# Swapping side chains on a nanobody against a Streptomyces cupin protein

The target is a cupin domain-containing protein from an unclassified Streptomyces, and the sequence shown may be a single domain of it.

Target sequence: MWWDVIHAGQEPPRMRVNRARFSPGARTNWHSYVLGQALYVVSGVALIGTRGGTICEDHPSETVTCPPEEEHWHGATPDRFMEHLALWEGTGDGSTETTWAVPVTDDQYNSPRTRDLPRTTP

Starting nanobody (VHH) sequence: QVQLQESGGGLVQAGGSLRLSCAASGTLSRYPLAGWYRQAPGKERELVASIADNGKTYYADSVKGRFTISRDNAKNTVYLQMNSLKPEDTAVYYCAVQDLRDGIILSNDYYWGQGTQVTVSS

The site combines target strand residues, including Trp3, Phe22 and Trp100 to Val102, with loop residues such as Arg27 to Asn29, Pro103 and Val104. The starting nanobody meets it mainly through CDR3, its third binding loop. Numbering runs sequentially along each chain and follows no antibody scheme.

All structures and effects here come from comparing computed predictions, not from measurement. Each design is built on the best one so far, called the incumbent.

## Asp99Pro

Does the Asp99Pro design retain, exceed or fall short of the starting nanobody's binding?

It is predicted to exceed it, and becomes the incumbent. Neither aspartate nor proline at this CDR3 position keeps a stable contact with the target. Proline may stiffen the loop in a useful shape. The binder's framework Glu44 also no longer lies near the target's Asp106, which may ease repulsion between their negative charges.

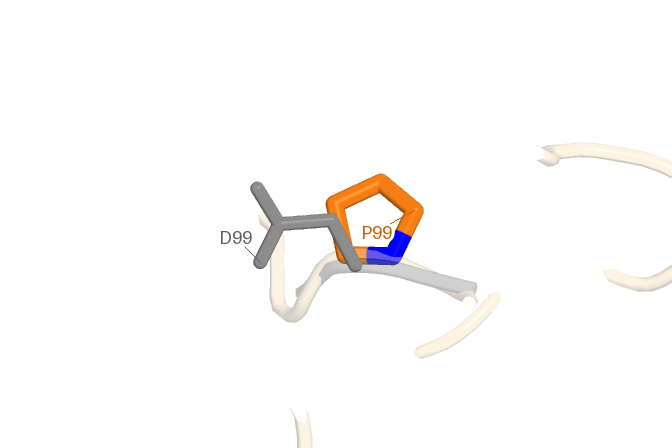
Asp99Pro, with the old side chain gray and the new one orange; target residues, blue in other close-ups, are too distant to be drawn. Here and below, any dashes link polar atoms that lie close in one sampled model; the text goes by what most predictions agree on, which may be fewer bonds.

## Gln98Leu

Is Gln98Leu worth synthesizing if the goal is tighter binding?

No, it is predicted to bind far worse. Gln98 in CDR3 hydrogen-bonds to the target's Asn29, and with leucine there the nanobody has no reliable placement. Leucine is similar in size but lacks the amide, so the missing bond is a plausible cause.

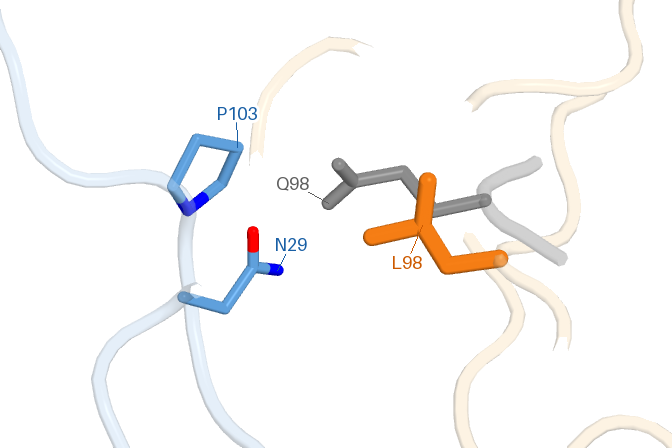
Gln98Leu beside the target's Asn29 and Pro103.

## Lys56Asn and Gln98Leu

Does pairing Lys56Asn with Gln98Leu leave less affinity than the incumbent has?

Yes, far less is predicted. Lys56 in CDR2 only grazes the target's Glu71, while the Gln98 bond to the target's Asn29 is again removed. No dependable complex emerges. Gln98Leu is already very costly alone, so Lys56Asn offers no evident rescue, and its own effect is unknown.

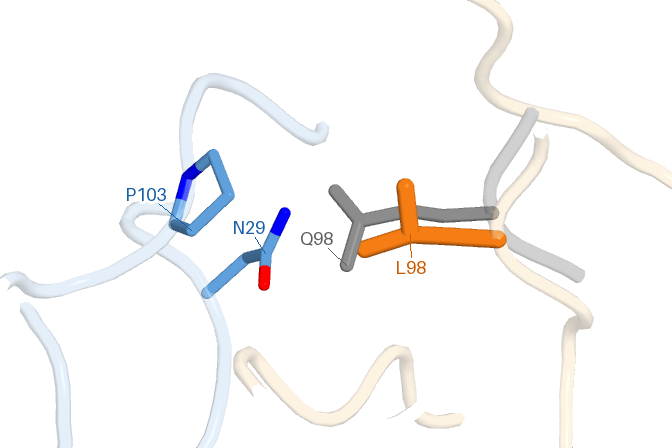
The Gln98Leu swap of this pair, with the target's Asn29 and Pro103.

## Tyr58Phe

Does Tyr58Phe match, beat or trail the incumbent's binding?

It roughly matches it in the prediction, so the incumbent stays. Tyr58 in CDR2 rests against the target's Ala101 and Val102, and phenylalanine keeps the Val102 contact. The ring seems sufficient for this nonpolar patch, with the hydroxyl adding little.

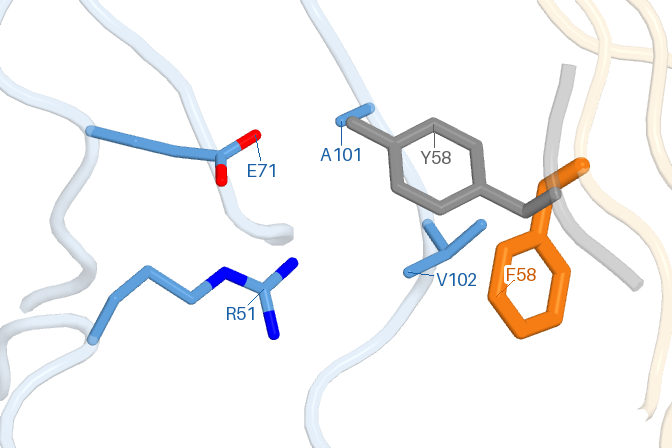
Tyr58Phe with the target's Arg51, Glu71, Ala101 and Val102.

## Leu33Trp and Ala52Trp

Would Leu33Trp with Ala52Trp be worth making for a tighter grip?

No, the computed binding is much weaker. Leu33 in CDR1 lies against the target's Trp100 and Ala101, and Ala52 in CDR2 just brushes that same tryptophan. After the swaps, the nanobody's position is uncertain. The large indole rings may crowd this strand, though neither can be blamed individually.

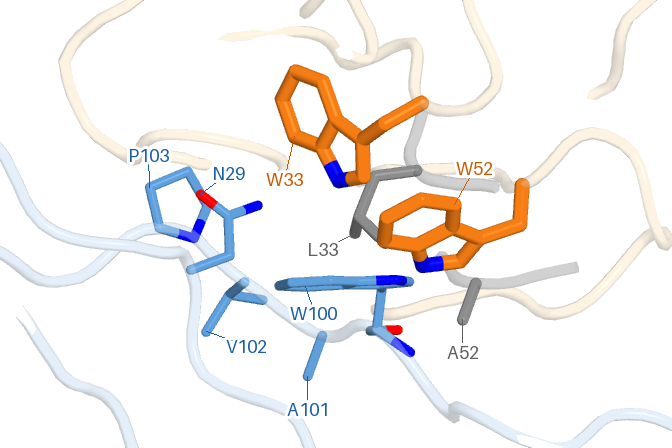
Leu33Trp and Ala52Trp near the target's Asn29 and Trp100 to Pro103.

## Gln98Tyr and Leu106Ile

Does the design with Gln98Tyr and Leu106Ile hold less affinity than the incumbent?

Yes, it is predicted to hold less. In CDR3, Tyr98 leans on the target's Pro103 and gives up the hydrogen bond to Asn29. The binder's Ile106 keeps leucine's contacts with the target's Met1 and Phe22, adding Trp3, Arg27 and Thr28.

Elsewhere, the binder's Pro32 meets the target's Trp100, and the binder's Asn54 hydrogen-bonds to the target's Thr99. Broader contact thus brings no net benefit, perhaps because it cannot replace the lost bond.

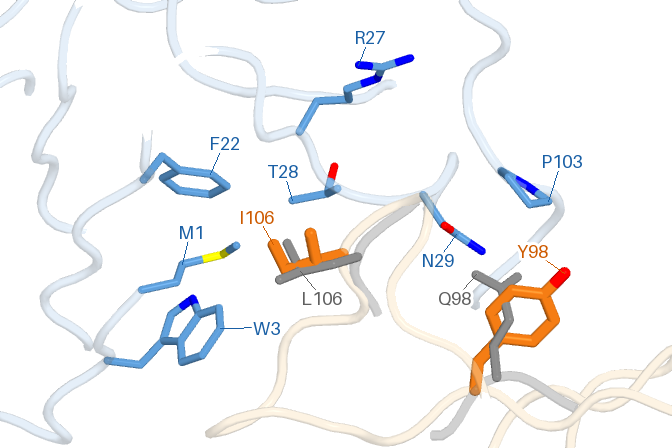
Leu106Ile and Gln98Tyr among the target's Met1, Trp3, Phe22, Arg27 to Asn29 and Pro103.

## Asp102Glu and Ile105Tyr

Do Asp102Glu and Ile105Tyr together preserve, raise or lower the incumbent's binding?

They lower the predicted binding sharply. In CDR3, Asp102 rests on the target's Trp3. The binder's Ile105 fits against the target's Asn29 and Trp100, and its backbone hydrogen-bonds to that of Asn29. The swapped design yields no trustworthy pose. Both new side chains are larger, and either might push the loop out of place.

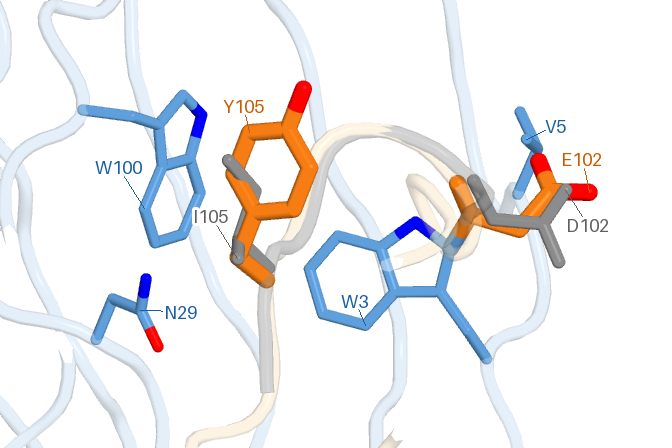
Ile105Tyr and Asp102Glu with the target's Trp3, Val5, Asn29 and Trp100.

## Leu33Phe and Ile104Gly

Is Leu33Phe with Ile104Gly a good candidate to synthesize for stronger binding?

No, it is expected to bind far more weakly. The binder's Leu33 touches the target's Trp100 and Ala101, while Ile104 in CDR3 touches the target's Thr28 and Trp100. The new design cannot be placed with confidence. Glycine removes a nonpolar side chain and loosens the backbone, and phenylalanine adds bulk, so either could spoil the fit.

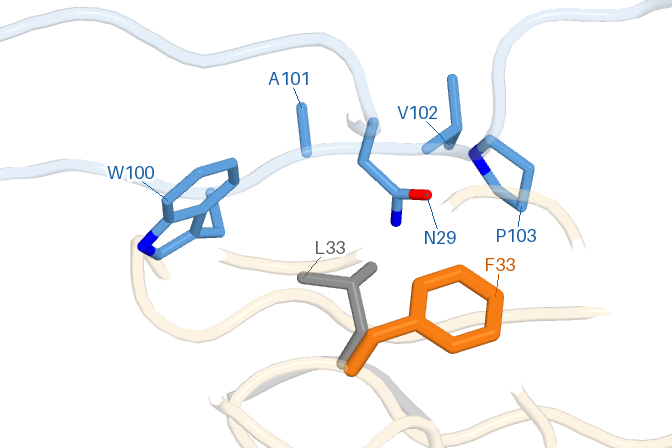
Leu33Phe beside the target's Asn29 and Trp100 to Pro103.

## Gln98Tyr

Does Gln98Tyr alone retain less affinity than the incumbent?

Yes, its modelled affinity is lower, though the drop is smaller than with leucine. Tyrosine again trades the hydrogen bond with the target's Asn29 for contact with Pro103. This swap is therefore costly even without Leu106Ile, and both replacements suggest that glutamine's amide is what suits this spot.

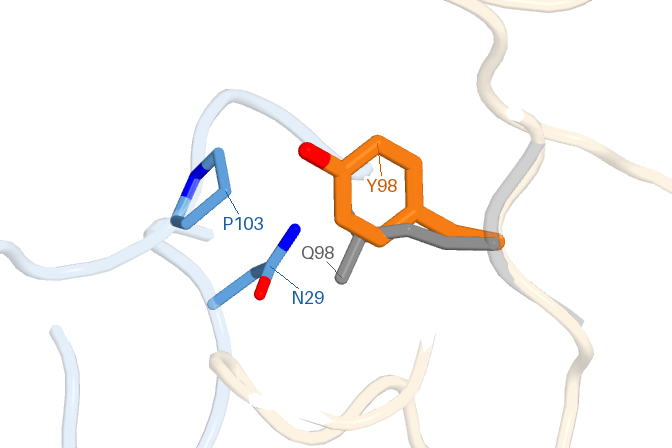
Gln98Tyr with the target's Asn29 and Pro103.

## Leu33Lys and Ile104Phe

Does Leu33Lys with Ile104Phe equal, surpass or fall short of the incumbent?

It falls far short in predicted binding. The binder's Leu33 and Ile104 both lie against the target's Trp100, and replacing them again leaves no convincing complex. Lysine brings charge to a nonpolar contact, and phenylalanine may be the wrong shape, but their effects cannot be separated.

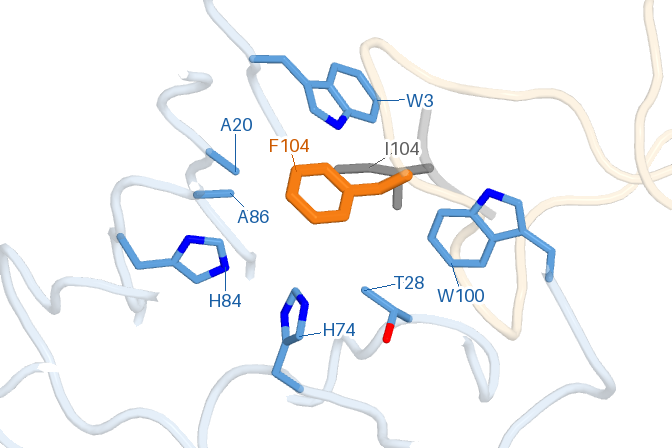
Ile104Phe among target residues including Trp3, Thr28, His74, His84 and Trp100.

## Tyr58Pro and Ile105Gln

If tighter binding is the goal, does Tyr58Pro with Ile105Gln merit synthesis?

No, the prediction is far worse. The swaps remove the binder's ring from the target's Ala101 and Val102, and put a polar group where isoleucine meets the target's Asn29 and Trp100. No clear binding arrangement remains. Lost nonpolar contact could explain this, as could proline distorting the CDR2 backbone.

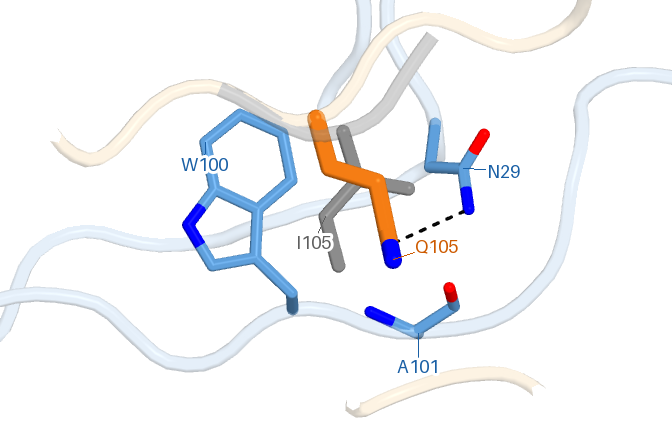
Ile105Gln near the target's Asn29, Trp100 and Ala101.

## Tyr58Asn and Ile105Tyr

Is affinity lower than the incumbent's with Tyr58Asn and Ile105Tyr?

Yes, it is computed to be much lower. Small, polar asparagine replaces the ring covering the target's Ala101 and Val102, tyrosine replaces isoleucine against the target's Asn29 and Trp100, and the pose becomes unreliable. Both designs containing Ile105Tyr fare very badly, which hints at limited room, but each includes another swap.

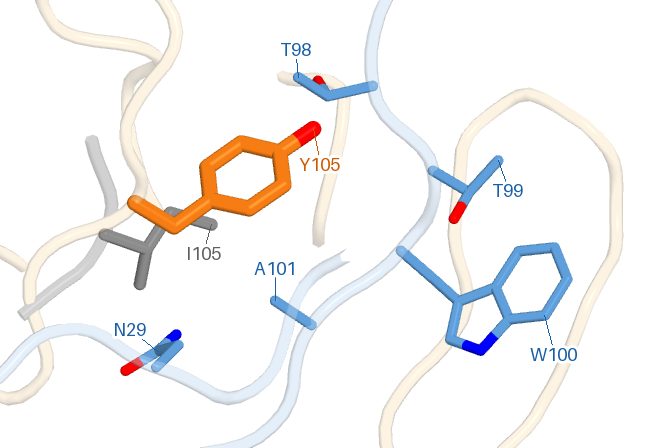
Ile105Tyr with the target's Asn29 and Thr98 to Ala101.

## Ile105Val and Tyr110Leu

Does Ile105Val with Tyr110Leu retain, exceed or fall short of the incumbent's binding?

It is predicted to exceed it, and both swaps join Asp99Pro in the new incumbent. The binder's Val105 keeps isoleucine's backbone bond to the target's Asn29 and its fit against Asn29 and Trp100. Further along CDR3, Tyr110 rests on the target's Pro103, whereas Leu110 has no lasting contact.

The binder's Ser107 also regains a contact it has in the starting design, nestling against the target's Val104. Smaller side chains may let the loop settle better, but neither swap can be credited alone.

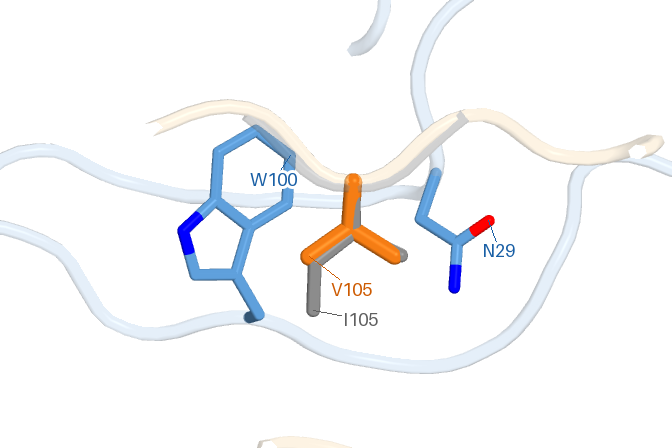
Ile105Val beside the target's Asn29 and Trp100.

## Ser50Gly and Ser107Arg

Is Ser50Gly with Ser107Arg worth making for tighter binding?

No, it is expected to bind far worse. Ser50 in CDR2 only skims the target's Val102, but Ser107 in CDR3 is closely engaged. Its backbone hydrogen-bonds to the target's Arg27 backbone and to Asn29, and its hydroxyl bonds to the target's Asn29 and the backbones of Thr28 and Val104.

With both swaps, no credible pose is found. Arginine is probably too long for this niche, although Ser50Gly may contribute.

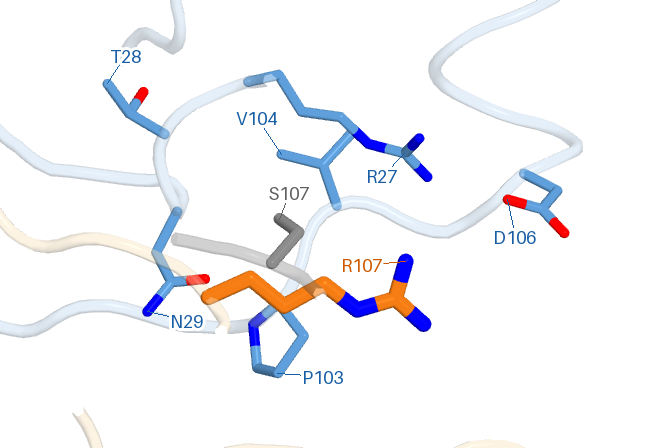
Ser107Arg among the target's Arg27 to Asn29, Pro103, Val104 and Asp106.

## Asp102Ser and Ser107Gly

Does Asp102Ser with Ser107Gly keep less affinity than the incumbent?

Yes, far less, by prediction. The binder's Ser102 still touches the target's Trp3, as aspartate does. The binder's Gly107 keeps its backbone bonds to the target's Arg27 and Asn29, but loses the hydroxyl's bonds and the snug fit against Arg27, Pro103 and Val104. This points toward the Ser107 side chain, though no design tests it alone.

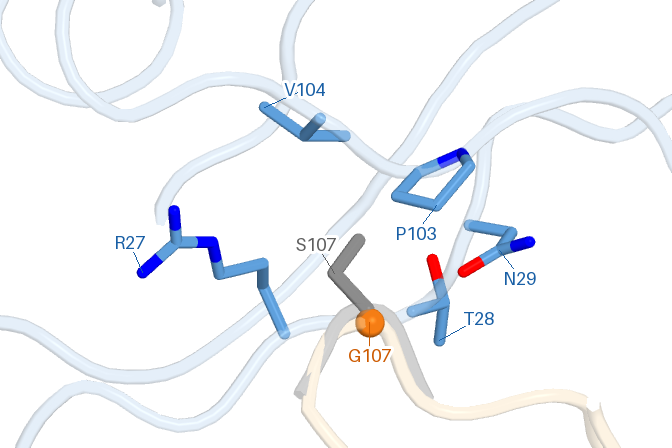
Ser107Gly with the target's Arg27 to Asn29, Pro103 and Val104.

## Asp99Pro, Ile105Val and Tyr110Leu together

Which design is best overall?

The nanobody carrying these three swaps is predicted to bind far better than the starting one, and its interface is modelled with moderate confidence.

Final sequence: QVQLQESGGGLVQAGGSLRLSCAASGTLSRYPLAGWYRQAPGKERELVASIADNGKTYYADSVKGRFTISRDNAKNTVYLQMNSLKPEDTAVYYCAVQPLRDGIVLSNDLYWGQGTQVTVSS

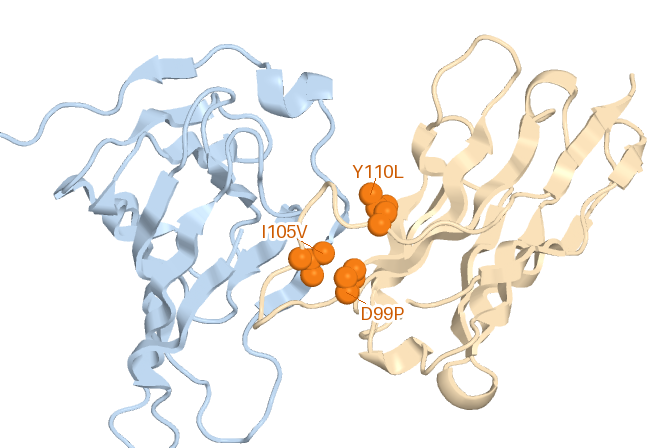
The whole final complex, with the target pale blue, the binder pale orange and the side chains of Asp99Pro, Ile105Val and Tyr110Leu as orange spheres.

## What does this target want from a binder?

The predictions favor precise polar partners around the target's Asn29. On the binder, these are glutamine at 98, serine at 107, and backbone hydrogen bonds from 105 and 107.

Around them, the predictions favor mostly nonpolar side chains of moderate size. The binder's Leu33, Leu100, Ile104 and Val105 gather on the target's Trp100, and the binder's Leu106 covers the target's Met1 and Phe22. The target's Val102 is met by the binder's Leu47 and an aromatic ring at 58, where tyrosine and phenylalanine do about equally well. Away from direct contact, proline is favored at binder position 99, as is leucine at 110 when paired with Val105.

The predictions argue against giving up the binder's Gln98 amide. Less certainly, since the evidence comes from paired swaps, they disfavor bulk or charge at binder position 33, glycine or phenylalanine at 104, large or polar residues at 105, losing the aromatic ring at 58, and replacing Ser107.